# Mutating a nanobody against a Salinicola DUF1654 protein

The target is a DUF1654 domain-containing protein from Salinicola, and the sequence used may be just one domain of it.

Target sequence: MILAFPSPYERLSRRVSRAIQATVQHRRQQLVIVRQPGETQDDWSRLMTRLAREAAMSVISITADDVLLSWRAQATESA

The binder is a 117-residue nanobody, numbered sequentially along its chain instead of by an antibody scheme.

Starting binder: QVQLVESGGGLVQPGGSLRLSCAASRSISSVFFLGWYRQAPGKERESVASHLINIAITYADSVKGRFTISRDNAKNTVYLQMNSLKPEDTAVYYCTTVSKRTKRLSWGQGTQVTVSS

This is the structural model for those sequences.
Amino acid sequence: MILAFPSPYERLSRRVSRAIQATVQHRRQQLVIVRQPGETQDDWSRLMTRLAREAAMSVISITADDVLLSWRAQATESA
Amino acid sequence: QVQLVESGGGLVQPGGSLRLSCAASRSISSVFFLGWYRQAPGKERESVASHLINIAITYADSVKGRFTISRDNAKNTVYLQMNSLKPEDTAVYYCTTVSKRTKRLSWGQGTQVTVSS
């Protein structure tokens, strides 16, 4: 019997995704995410790379463990 | 900017099912975020389900196992399949997207779901 449960990477990605969902709920376009104990640097770096690539987010390191994620519209763009 | 129109709401008995649709006026293949939110009378809007494209799908604890978010890029439509409906699911349901290119947030007008015996 194989017991399936989320990997540390999956838990991290869901935690960050929920934070993004809350940011969208409040009509904001950026948030600060703090790396938690137990989240490895490899998993963290993998997720930040995917956010930059897949969501075209700006990923800005504030400290070794803090990142600003931003998807603000550029001031000159209009639809 | 994407215009979103929800449909599929209505009156349903407890235990019933509904599928909400959210039709987009432009391609949704370039969004990075799809979300469903709901607001019951006298309550704050709350998250229901989201899809951070190619990264994660999440659900509110109150709907896990009962609701499923999905999309059909060819039809430019986002879906929320709602099973085992309960009276506490009664709310106006809203669809959202965030564009990868423009970063703009789009919201639909909402569709009423009423679960009543």

The target's site spans helical residues within S13–Q25 and L47–A55, plus loop residues including R27, Q29, A56, M57 and W71–A73. All structures and binding changes here came from computation; none was observed experimentally. Each mutant was built on, and compared with, the best design so far, called the incumbent.

## 1. I55R/L105Y

Predicted affinity fell sharply with I55R/L105Y. In the starting binder, I55 in CDR2 rested on target L51, and L105 in CDR3 on target R27. The mutant could not be docked reliably. Arginine may suit a leucine neighbour poorly, but either mutation could have been responsible.

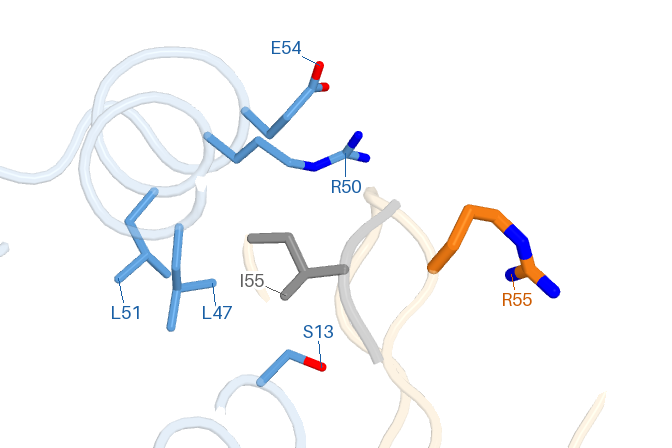
I55R laid onto the earlier pose near target R50, L51 and E54, with the old side chain gray, the new one orange and target residues blue. These views use one predicted model apiece and draw its polar contacts as dashes; the discussion ignores those that don't recur across predictions.

## 2. R101A

R101A left predicted affinity about level, so the incumbent stayed. Neither side chain at this CDR3 position touched the target consistently, suggesting that the arginine contributed little.

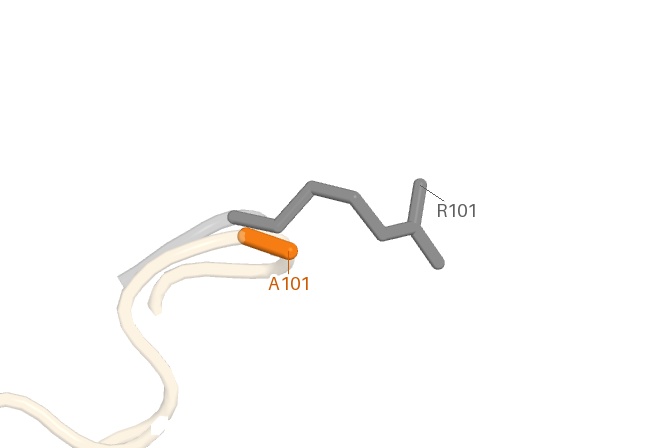
R101A, with no target residue close enough to draw.

## 3. F32Y

F32Y was expected to be a far weaker binder. The CDR1 phenylalanine had nestled against target A55, M57 and W71, whereas tyrosine left the binding geometry uncertain. The added hydroxyl probably found no hydrogen-bond partner in this nonpolar patch.

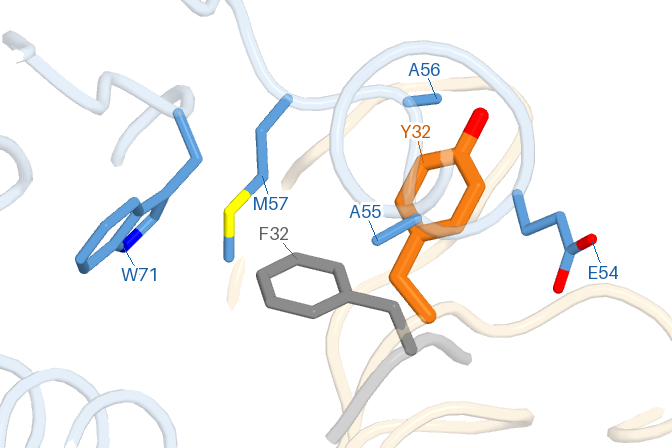
F32Y beside target A55, M57 and W71.

## 4. V98I/L105Q

V98I/L105Q raised predicted affinity and became the incumbent. In CDR3, the longer isoleucine contacted target W71 where valine had touched V24, while glutamine only brushed target V24 and R27, loosening leucine's contact with R27. Binder Y37 shifted its packing from target Q21 to V24. Better hydrophobic packing is a plausible explanation, though the mutations were not separated.

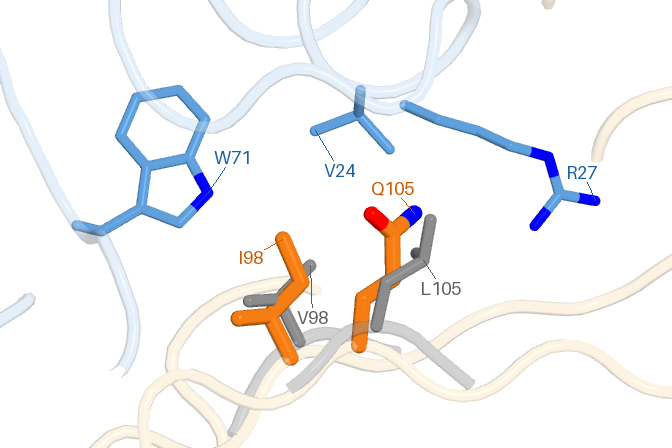
V98I/L105Q with target V24, R27 and W71.

## 5. Y59F

Y59F made no real difference by the score and was not kept. The CDR2 tyrosine had only grazed target R18, and phenylalanine made no lasting contact, so the hydroxyl appeared dispensable.

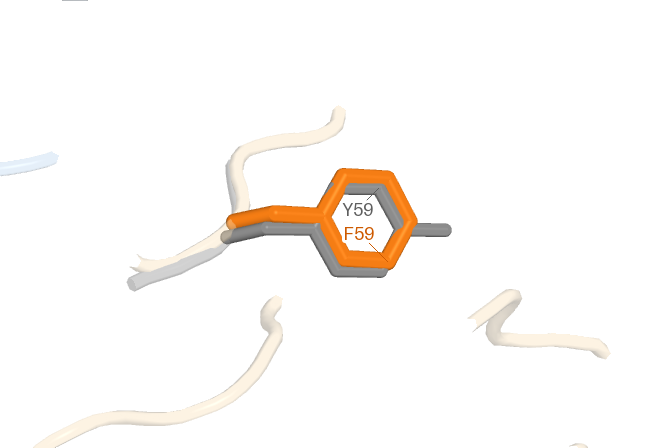
Y59F, with no target residue within drawing range.

## 6. F32L/T58P

F32L/T58P was far inferior by the score. Leucine at 32 kept target A55 but lost M57 and W71. In CDR2, T58 had touched target R14 and R18 and hydrogen-bonded to Q21; proline, lacking a hydroxyl, retained only R18. Either loss could have mattered.

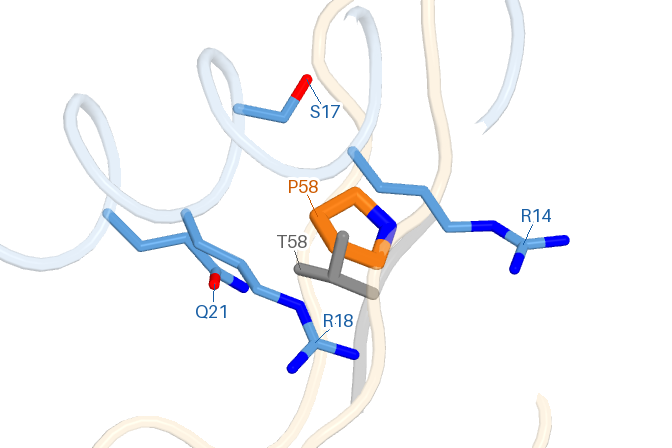
T58P among target R14, S17, R18 and Q21.

## 7. L52F/Y59D

L52F/Y59D was expected to hurt binding badly. Phenylalanine in CDR2 touched target S17 and I20, as leucine had, and D59 gained a backbone hydrogen bond to target R18. Binder F33, however, lost target I20. The larger ring may have crowded its neighbour, but the contacts did not explain so large a drop.

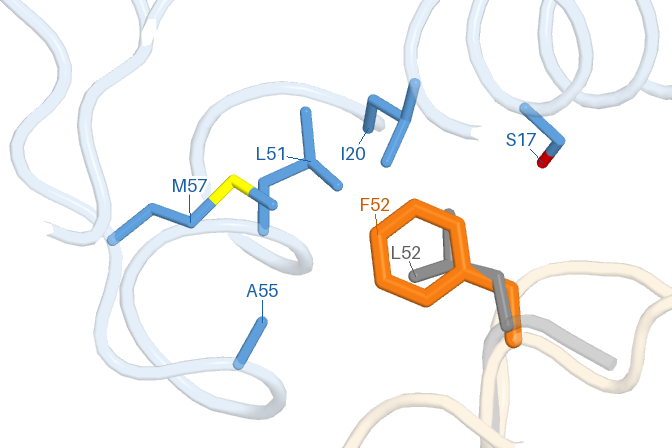
L52F near target S17, I20 and L51.

## 8. F32M/F33Y

F32M/F33Y was a poorer predicted binder. Methionine preserved contact with target A55, M57 and W71. Next door in CDR1, F33 had covered target I20, Q21 and V24, but tyrosine held only V24. That shrunken footprint may have mattered, as may replacing a rigid ring with flexible methionine.

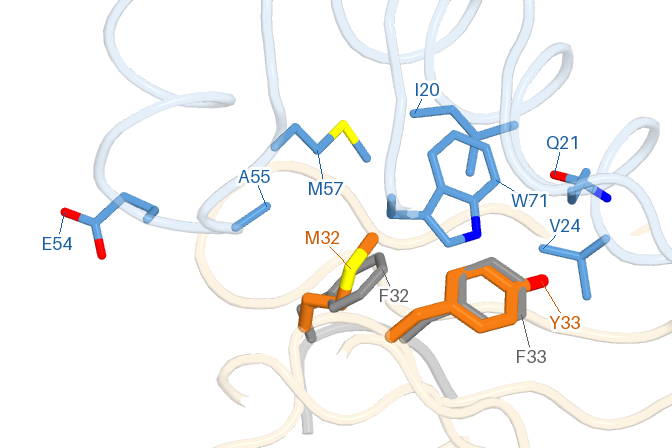
F32M/F33Y against target I20, Q21, V24, A55, M57 and W71.

## 9. K103E

With K103E, predicted affinity dropped steeply. This CDR3 lysine had lain along target W71, R72 and A73, hydrogen-bonding to the backbone of target A56 and, through its own backbone, to target Q29. Glutamate kept only A73, and binder K100 lost its bonds to the backbone of target R53 and E54. A carboxylate cannot donate to a backbone carbonyl as lysine can, which may have unsettled the loop.

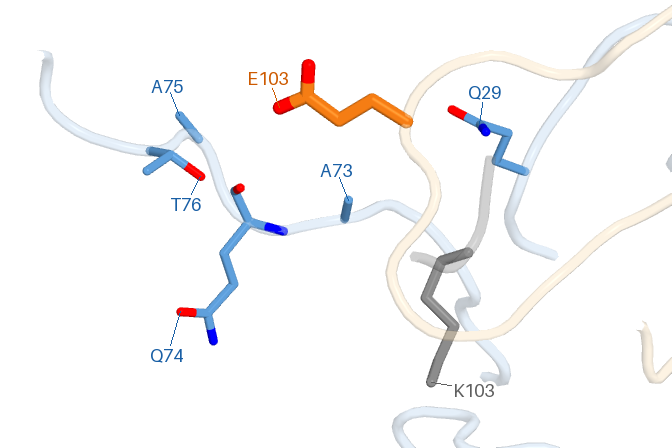
K103E near target Q29 and A73, with the old binder laid onto the new pose.

## 10. A56V

A56V was superior by the score and took over as incumbent. The binder's CDR2 alanine had scarcely reached target S13 and S17. Valine packed against S13, and neighbouring binder I55 gained target R50. The extra methyl groups probably filled unused space.

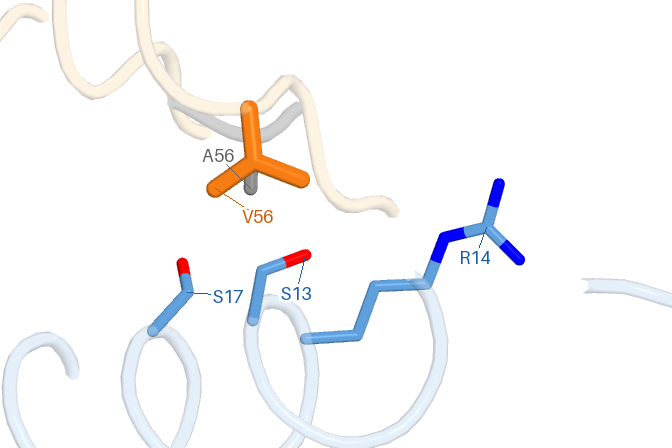
A56V beside target S13, R14 and S17.

## 11. F32W/I55M

Predicted affinity fell with F32W/I55M. Tryptophan kept target A55, M57 and W71 and added I20. Position 55 moved from target R50, L51 and E54 to L47 and R50, while binder N54 and K100 each lost an interaction with target E54. A looser hold on that helix may have outweighed the added contact.

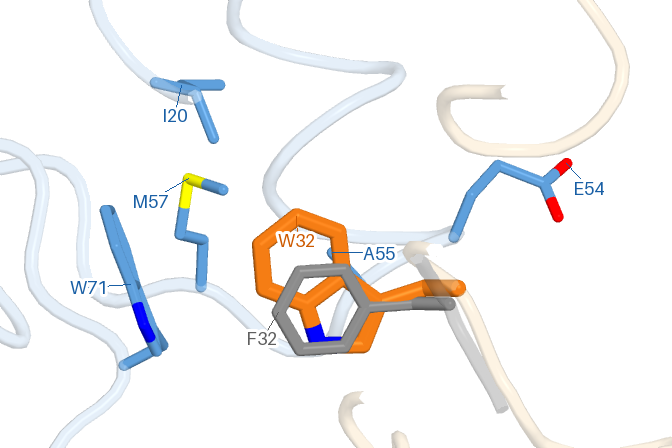
F32W with target I20, A55, M57 and W71.

## 12. F32W/S50A

F32W/S50A was expected to be a stronger binder and became the incumbent. Tryptophan again added target I20, although binder L52 lost it. Alanine in CDR2 gave up serine's hydrogen bond to target Q21 but still packed there. The contrast with mutant 11 cast suspicion on I55M, without showing whether F32W, S50A or both drove this gain.

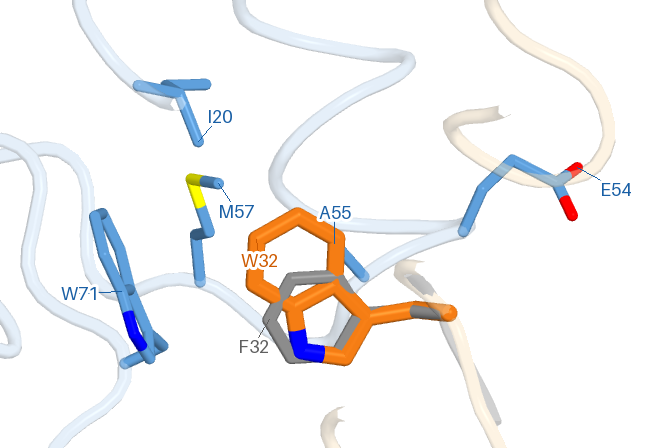
F32W among target I20, E54, A55, M57 and W71.

## 13. L52Y/Y59W

L52Y/Y59W was a much poorer predicted binder. L52 had rested on target S17 and Y59 had skimmed target R18, but the mutant yielded no trustworthy complex. As in mutant 7, a ring at 52 may have been too bulky, though position 59 changed both times.

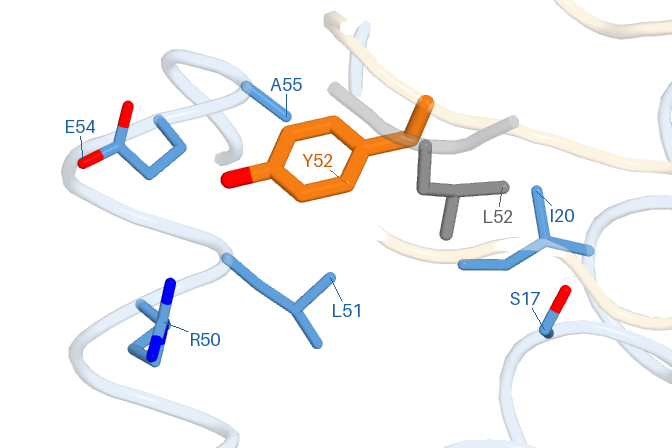
L52Y laid onto the earlier pose near target S17, I20 and L51.

## 14. F33I/I55N

F33I/I55N lowered predicted affinity greatly, and its placement on the target was uncertain. F33 had covered target I20, Q21 and V24, and I55 had touched target L51 and E54. Removing an aromatic face and making a hydrophobic contact polar could each have been costly.

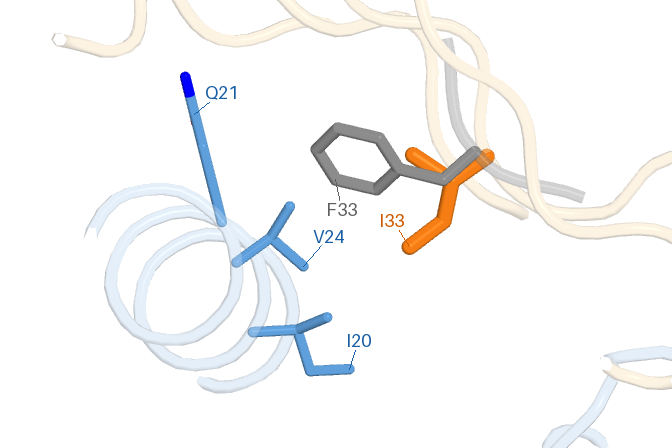
F33I beside target I20, Q21 and V24.

## 15. V56N/Q105E

V56N/Q105E roughly tied with the incumbent by the score and was not adopted. Asparagine replaced valine's packing on target S13 with hydrogen bonds to S13 and S17. Glutamate lost the bond that Q105 by then made to the backbone of target V24, and only grazed V24, R27 and R28. Binder T58 and K103 each lost a hydrogen bond while Y59 and K100 each gained one, so the changes may have cancelled.

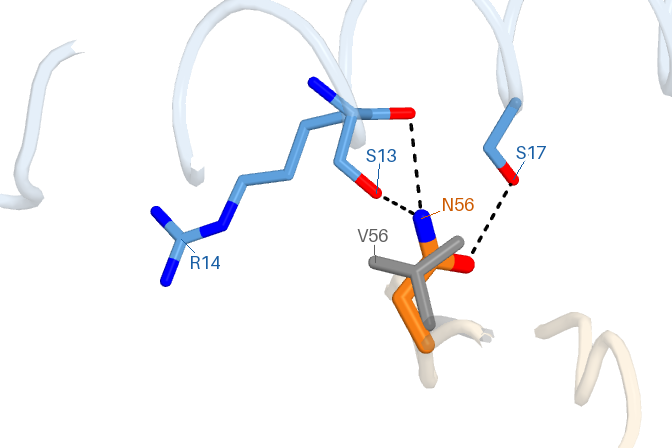
V56N with target S13, R14 and S17.

## 16. Y59T

Predicted affinity held steady with Y59T, leaving the incumbent in place. Threonine, like tyrosine, made only glancing contact with target R18, so the ring seemed unnecessary.

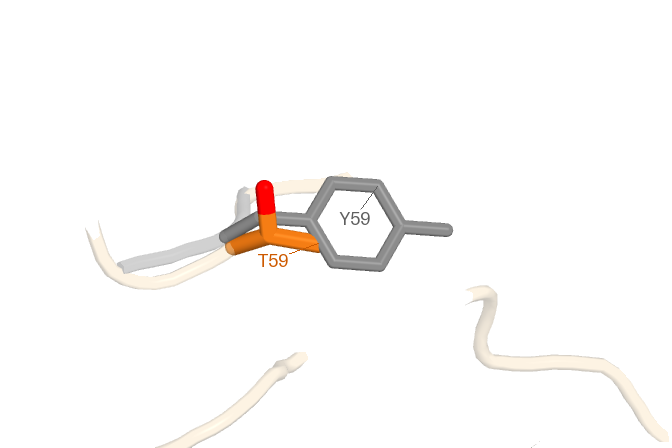
Y59T, with no target residue near enough to appear.

## 17. N54S/Y59L

N54S/Y59L was expected to be a much weaker binder. Serine in CDR2 retained asparagine's backbone hydrogen bond to target R50 and its bond and packing with target E54. Position 59 still brushed target R18, and binder T58 lost target R14. These small changes did not explain the drop. The earlier tolerance at 59 pointed tentatively to N54S.

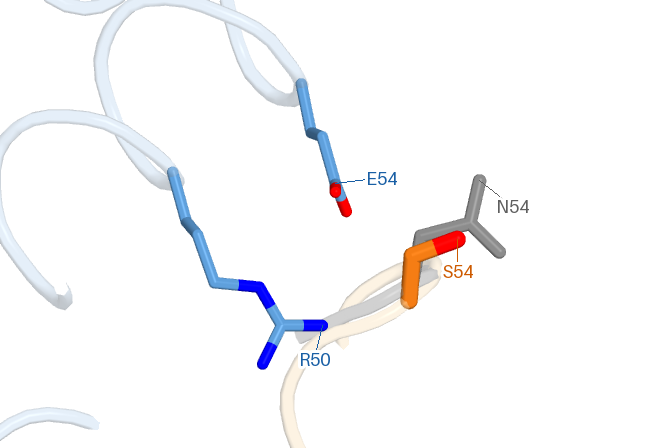
N54S beside target R50 and E54.

## What the predictions favor at this site

The best design was mutant 12, carrying F32W/S50A/A56V/V98I/L105Q. It had a confidently modelled interface and far higher predicted affinity than the starting nanobody.

Final binder: QVQLVESGGGLVQPGGSLRLSCAASRSISSVWFLGWYRQAPGKERESVAAHLINIVITYADSVKGRFTISRDNAKNTVYLQMNSLKPEDTAVYYCTTISKRTKRQSWGQGTQVTVSS

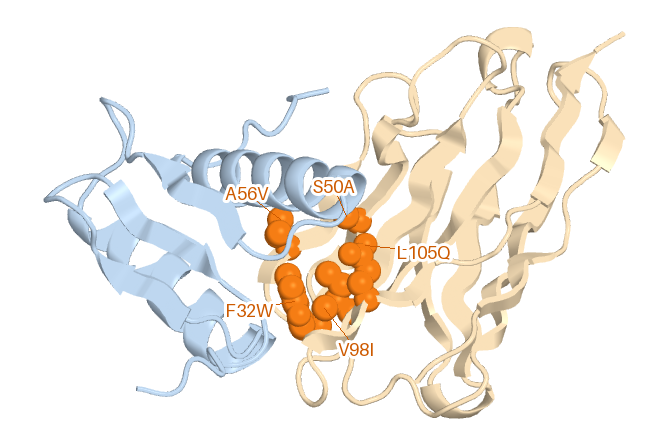
The final complex, with the target pale blue, the binder pale orange and side chains that differ from the start as orange spheres.

The predictions favor a hydrophobic core: tryptophan or phenylalanine at binder position 32 against target A55, M57 and W71, and phenylalanine at 33 over target I20, Q21 and V24. They also favor valine over alanine at binder 56, beside target S13. I98 against target W71 and Q105 beside target V24 were supported only as a pair, and A50 only alongside W32.

Around that core, they favor keeping binder K103, which bonded to the target backbone. Binder L52, N54, I55 and T58 also look worth preserving, although each was changed only in double mutants. Framework Y37 and R45 hydrogen-bonded to target Q21 and Q25, respectively, but were never tested.

The clearest things to avoid are tyrosine at 32 and glutamate at 103, followed less certainly by aromatic rings at 52 and polar or charged residues at 55. Binder positions 59 and 101 tolerated the single mutations tried, with no predicted gain.